# Reshaping a minibinder against UPF0122 protein CVU85_08850

The starting design was a 63-residue minibinder set against a mostly helical surface of UPF0122 protein CVU85_08850, from Bacillota. All structures and binding effects described here were computed, and none was measured.

Target sequence: MICGPLTKTAIYTACLKVKNMFDKTRLMNDLLDWYEELLTQHQREVMHMYYHDDYSLREIAEILNISHNAVFDIVKRVEKMLTAFEEKVGALDFYQKNQQMISDLNALNDARVHAIIDTFEKNTKGEKK

Starting binder: ELYIVLANGKLIDFSEFKELAREVQDEDGDGDEEISDDAIEKLFEKIFKRLKSSMARYFFFYN

Predicted starting complex, target first:
Amino acid sequence: MICGPLTKTAIYTACLKVKNMFDKTRLMNDLLDWYEELLTQHQREVMHMYYHDDYSLREIAEILNISHNAVFDIVKRVEKMLTAFEEKVGALDFYQKNQQMISDLNALNDARVHAIIDTFEKNTKGEKK
Amino acid sequence: ELYIVLANGKLIDFSEFKELAREVQDEDGDGDEEISDDAIEKLFEKIFKRLKSSMARYFFFYN
């Protein structure tokens, strides 16, 4: 970032907007992977085209021979349904937290256990009671 | 009887899970085709399996 303050702010805002788009797409694909059984065949087809295959709403409408508004309504209804279901069940969140915890413990075991042991050995005089 | 552990620590069985799934689907109120109980049961079993596998990996790693 080598632009002036106003340009820096505009670039930062654009970067946050792009990051939020990727976060939503990643989230929706995760929710689809976890909860697609909640969808009808038609809903699943639309959502896979939109989120997995990167089709536009207009392209989906043309392929399925339905209106753009019908595709938009399907996408929004399914997004709301999946988000609401995750809010109630939270299985994706629980799974992700478990995976993060395992990752953190692995990193600690490789690096921090050794450092803790070294610190502990330095202070052995005060340890025994 | 199978249970799923939610992120908030609650345990729910299939009956409670089915109620949640139906509640979310009823929101749009259209007369469109409902998802079968079989599909909801498959979803419950899929979630149970994935969460159990995650927990088993945790216990295996630290045993």

The binder's first helix lay across target Met81, Phe85 and Lys88, with its first strand beside target Val89 and Phe94. Its second helix ran from target Trp34 and Glu37 past Tyr95 toward Ile102. Each trial altered the template, meaning the best design so far.

## Along the two helices

Trial 1 made Phe61Trp and Tyr62His at the end of the second helix. Phe61 had rested against target Asn106, while Tyr62 grazed target Ile102, Leu105 and Asn106. Basically, the pair left predicted binding about where it was and was not kept. Neither new ring held a steady contact, suggesting that the old contacts contributed little.

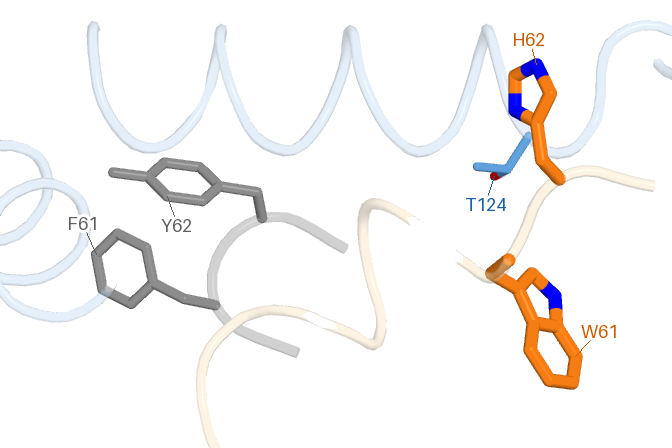
Phe61Trp and Tyr62His near target Thr124, with the old binder overlaid on the new pose, old side chains gray, new ones orange and target residues blue. Dashes in these pictures mark polar contacts in a single prediction; the text follows the consensus of the predictions, so the two can differ.

Trial 2 combined Leu20Gln in the first helix with Ser54Tyr in the second. Leu20 had leaned on target Lys88, and Ser54 had touched target Tyr95 and hydrogen-bonded to Gln99. Modelled binding after these changes: reduced. Gln20 added a hydrogen bond to target Lys88. Tyr54 met target Tyr95 and Asn98 but lost the Gln99 bond, and binder Leu51 left target Tyr95. Crowding by the ring or weaker nonpolar packing at position 20 could have been responsible.

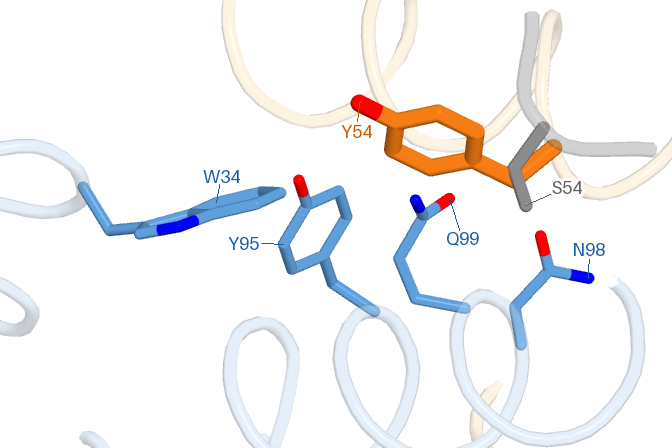
Ser54Tyr among target Trp34, Tyr95, Asn98 and Gln99, with the old binder overlaid.

Trial 3 introduced Asp28Ser in the first helix and Ala39Leu in the second, where the old residues had only brushed target Arg77 and Glu37, respectively. The pair was flagged as probably indistinguishable from the template in predicted binding, and was set aside. Ser28 reached target Met81, but binder Glu23 lost its salt bridge to target Lys88, so gains and losses may have cancelled.

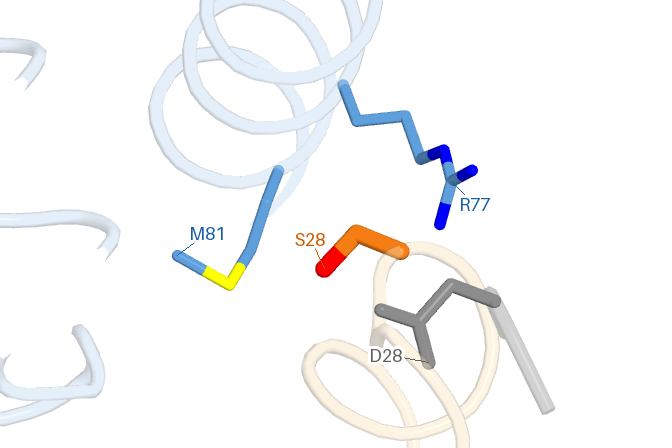
Asp28Ser beside target Arg77 and Met81, with the old binder overlaid.

Trial 4 made Phe17Met and Asp30Glu. First-helix Phe17 had covered target Phe85 and Val89, and loop residue Asp30 had formed a salt bridge with target Arg77. After these changes, the binder showed a large loss in computed affinity. The pose shifted, Met17 kept only target Val89, and Glu30 touched Arg77 without the bridge. Either the ring or the charge pair may have been holding the binder in place.

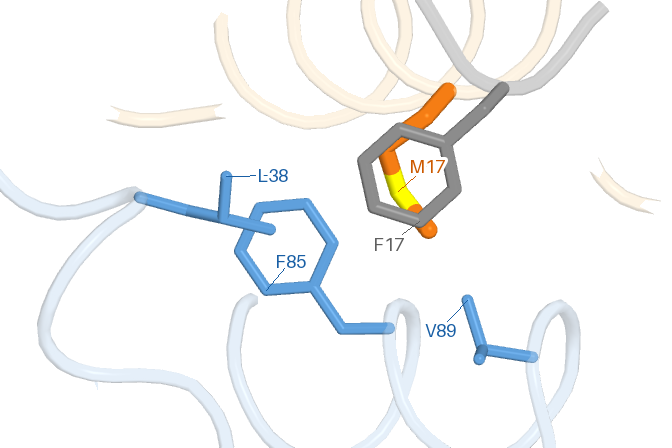
Phe17Met facing target Leu38, Phe85 and Val89.

Trial 5 paired Asp28Phe with Arg57Leu, late in the second helix. The old residues had made only glancing contact with target Arg77 and Gln99, respectively. Predicted affinity went up, and this variant became the template. Phe28 lay against target Lys80, Met81 and Ala84, while Leu57 reached target Ile102 and Phe120. Both replaced a little-used charge with nonpolar packing, a plausible source of the gain, though neither was tested alone.

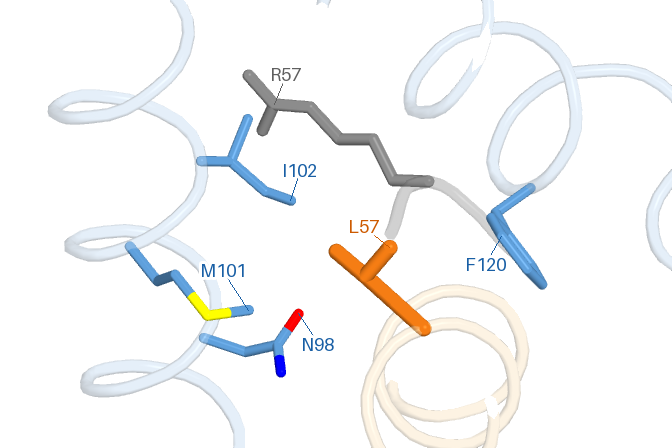
Arg57Leu near target Asn98, Met101, Ile102 and Phe120, with the old binder overlaid.

## The face of the second helix

Trial 6 made Leu43Phe and Phe60Lys. Leu43 had nestled among target Tyr35, Glu37, Leu38 and Phe85, and Phe60 against target Ile116 and Phe120. The mutant was expected to bind less avidly than the template. Phe43 retained only target Tyr35 and Leu38, and Lys60 found no stable partner. The ring may have fitted leucine's niche poorly, and lysine probably did not suit a nonpolar patch.

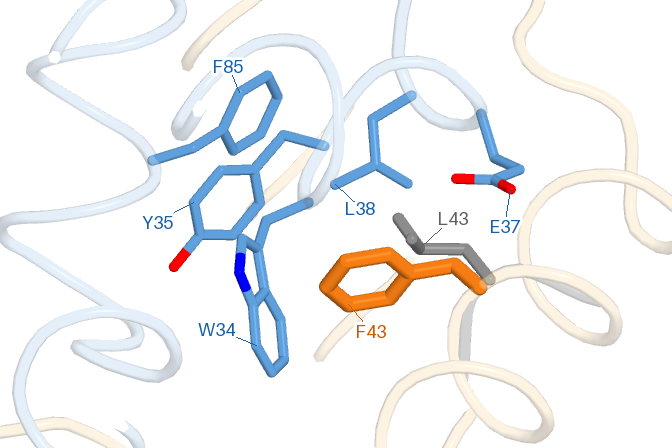
Leu43Phe among target Trp34, Tyr35, Glu37, Leu38 and Phe85.

Trial 7 combined Arg50His and Lys52Glu. Arg50 had lain on target Trp34 and held Asp33 through a salt bridge and a hydrogen bond to its backbone. Lys52 had skimmed target Thr124. Basically, the pair pushed predicted binding downward. His50 touched target Trp34 and Tyr95 but lost both Asp33 links, and Glu52 had no lasting contact. Histidine likely lacked the reach and charge for that acidic site.

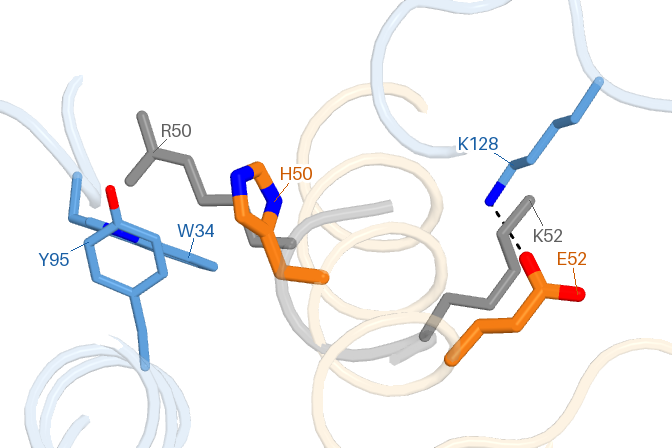
Arg50His and Lys52Glu with target Trp34, Tyr95 and Lys128, the old binder overlaid.

Trial 8 introduced Lys46Met and Leu51Tyr. Lys46 had hydrogen-bonded to the target backbone at Asp33 and Trp34 and paired with Glu37. Leu51 had sat among target Trp34, Ala91 and Tyr95. Modelled binding afterward: sharply reduced. Met46 kept only packing against target Trp34, Tyr51 met target Ala91 and Phe94, and binder Arg50 lost its salt bridge. A bulky, polar ring in leucine's place may have disturbed the neighbouring contacts.

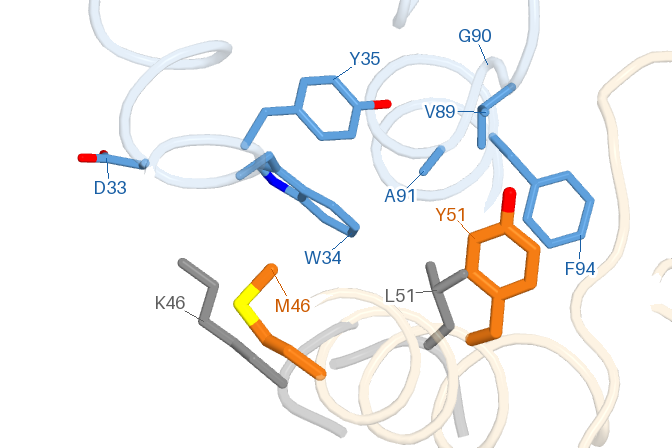
Leu51Tyr and Lys46Met near target Asp33, Trp34, Tyr35, Ala91 and Phe94.

Trial 9 replaced the same leucine through Leu51Pro and added Met55Phe, where methionine had touched target Phe94. The pair was flagged as probably looser than the template in the predictions. Neither new residue engaged the target steadily. Proline may have strained the helix while leaving leucine's space unfilled.

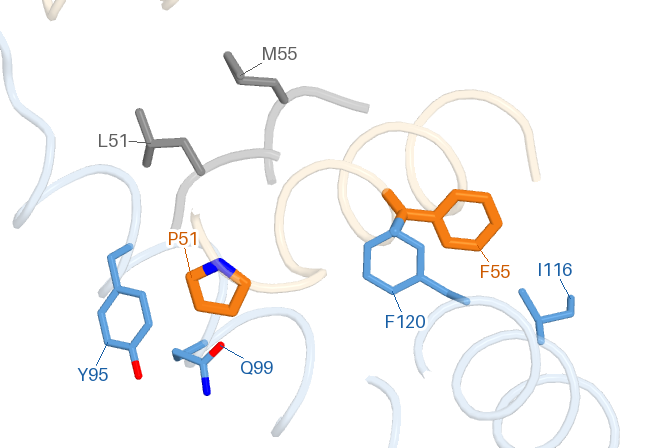
Leu51Pro and Met55Phe with target Tyr95, Gln99, Ile116 and Phe120, the old binder overlaid.

Trial 10 made Lys52Arg and Ser54Pro. Lys52 had scarcely reached target Thr124, while Ser54 in this template touched target Phe94 and Asn98, with a backbone hydrogen bond to the latter. After these changes, computed affinity was roughly at parity with the template, which stayed. Arg52 settled on target Thr124, and Pro54 kept serine's contacts and added target Tyr95. The preserved contacts may explain why proline was tolerated here.

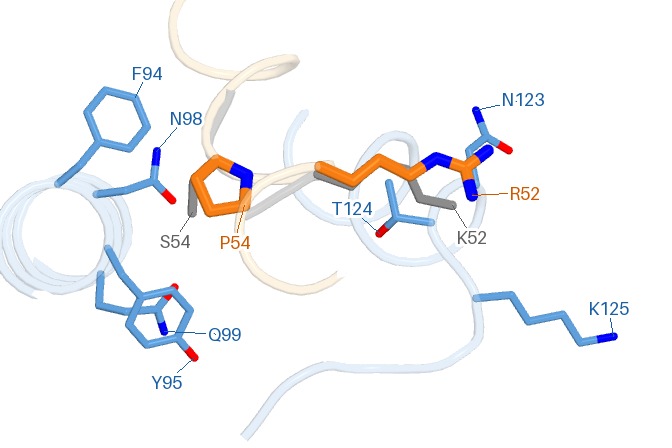
Ser54Pro and Lys52Arg near target Phe94, Tyr95, Asn98 and Thr124.

Trial 11 paired Lys46Glu with Ser54Ala, changing the lysine linked to target Asp33, Trp34 and Glu37 and the serine beside target Phe94 and Asn98. Predicted affinity stayed about the same, and the template was retained. Ala54 preserved the packing. Glu46 lost steady contact, but binder Lys42 took over the salt bridge to target Glu37, perhaps compensating. This tolerance pointed toward Leu51Tyr as the larger problem in trial 8.

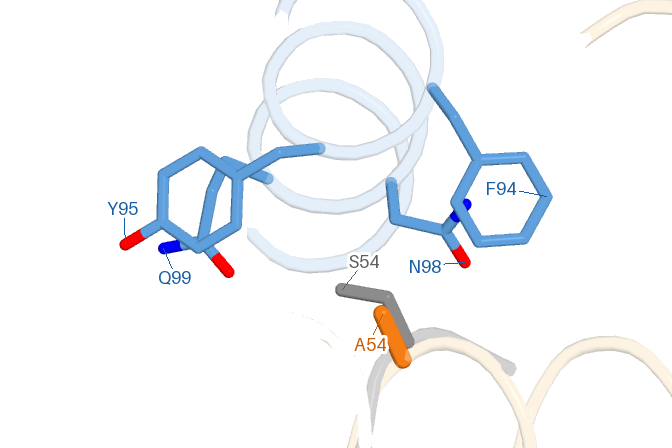
Ser54Ala beside target Phe94, Tyr95, Asn98 and Gln99.

Trial 12 made Ile47Val, where isoleucine had touched target Trp34 and Tyr35, and Ser54Leu, again beside target Phe94 and Asn98. The mutant was expected to bind much as the template did and was not adopted. Val47 kept only target Trp34, and Leu54 met target Tyr95 and Asn98. Position 54 seemed to accommodate several nonaromatic side chains without benefit.

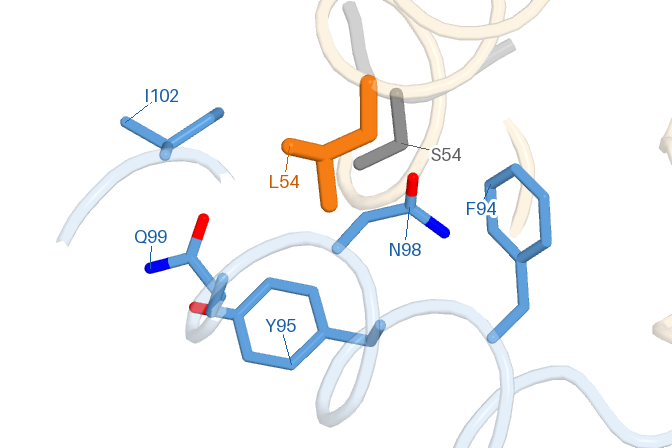
Ser54Leu among target Phe94, Tyr95, Asn98, Gln99 and Ile102.

## The strand, first helix and loop

Trial 13 combined Phe17Ile with Asp30Glu, changing the ring on target Phe85 and Val89 and the aspartate paired with target Arg77. Basically, the two pushed predicted binding steeply downward. Ile17 only grazed target Leu38 and Val89, while Glu30 left Arg77 for faint contacts with target Thr40, His42 and Gln43. As in trial 4, the ring and salt bridge vanished together, so their contributions could not be separated.

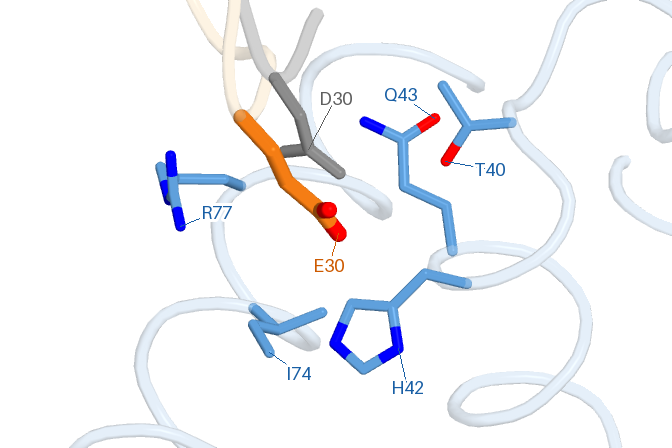
Asp30Glu near target Thr40, His42, Gln43, Ile74 and Arg77.

Trial 14 made Leu6Ile in the strand and Val24Ile in the first helix. Leu6 had touched target Val89, and Val24 target Met81, Phe85 and Lys88. Modelled binding after these changes: improved, making this the new template. Ile6 kept its partner, Ile24 added target Ala84, and binder Ala7 gained a backbone-to-backbone hydrogen bond with target Lys88, although some contacts elsewhere lapsed. Fuller packing from the extra carbon at position 24, or a better-seated strand, could explain the gain.

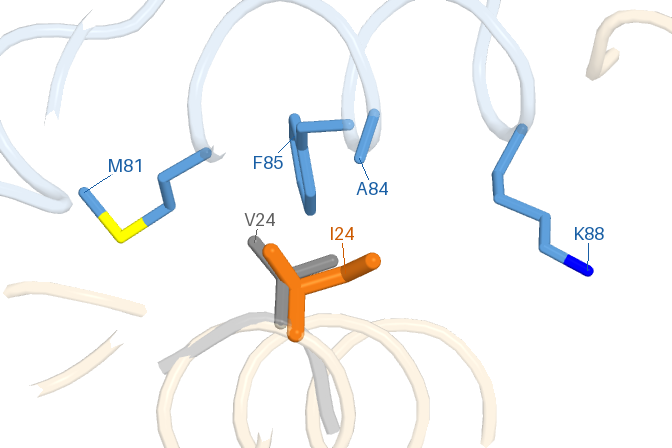
Val24Ile against target Met81, Ala84, Phe85 and Lys88.

## The loop and second helix

Trial 15 introduced Glu33Asp and Phe60Tyr. Loop residue Glu33 had brushed target Thr40, and Phe60 had covered target Ile116 and Phe120. The pair was flagged as probably level with the template in predicted affinity, and was not kept. Binder Asp33 settled against target Thr40, while Tyr60 retained only target Phe120, possibly an even trade.

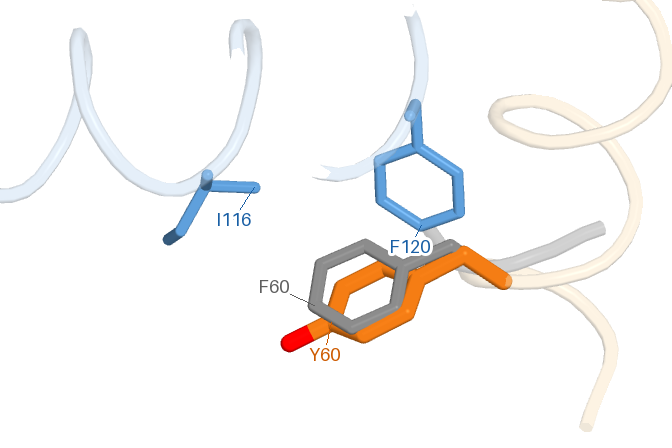
Phe60Tyr beside target Ile116 and Phe120.

Trial 16 made Ala39Pro and Leu51Phe. Ala39 had lightly touched target Glu37, and Leu51 had fitted among target Trp34, Ala91, Phe94 and Tyr95. After these changes, the binder showed a large loss in computed affinity. Pro39 rested on target Glu37, Phe51 kept only target Phe94, and binder Leu43 lost target Glu37 and Phe85. A poor fit at position 51 would agree with the earlier replacements there, though proline may also have disturbed the helix.

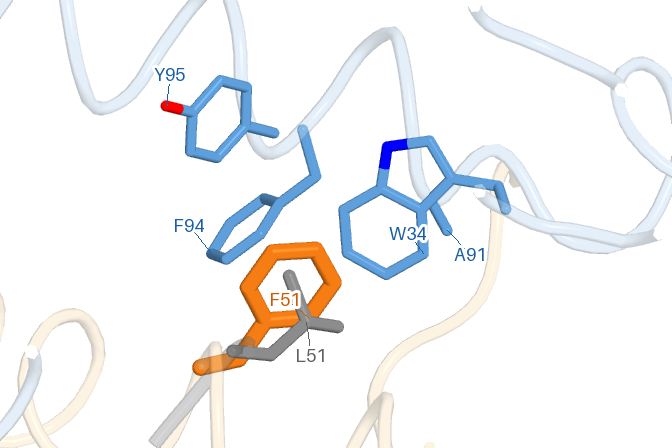
Leu51Phe among target Trp34, Ala91, Phe94 and Tyr95.

## The whole interface

The best design came from trial 14 and carried Leu6Ile, Val24Ile, Asp28Phe and Arg57Leu. Its modelled interface was confident, and it was predicted to bind far better than the start.

Final binder: ELYIVIANGKLIDFSEFKELAREIQDEFGDGDEEISDDAIEKLFEKIFKRLKSSMALYFFFYN

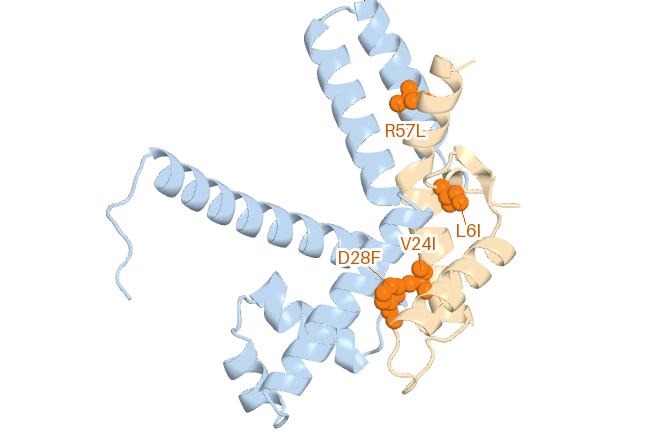
The final complex, with the target pale blue, the binder pale orange and the side chains that differ from the start as orange spheres.

The predictions favored nonpolar packing along both binder helices: isoleucine at 24 and phenylalanine at 28 against target Met81 and Ala84, and leucine at 57 against target Ile102 and Phe120. They also favored isoleucine at strand position 6, against target Val89. Because changes came in pairs, these individual preferences remained inferences.

The models further favored keeping binder Phe17 on target Phe85, leucines at binder positions 43 and 51, and an aromatic ring at 60. Among polar contacts, they favored binder Asp30 opposite target Arg77 and binder Arg50 opposite target Asp33. Binder positions 46, 54, 61 and 62 tolerated some substitution. The changes to avoid, on these predictions, were aromatic rings at 43 or 51, proline at 51, lysine at 60, histidine at 50, and replacing Phe17 while lengthening Asp30.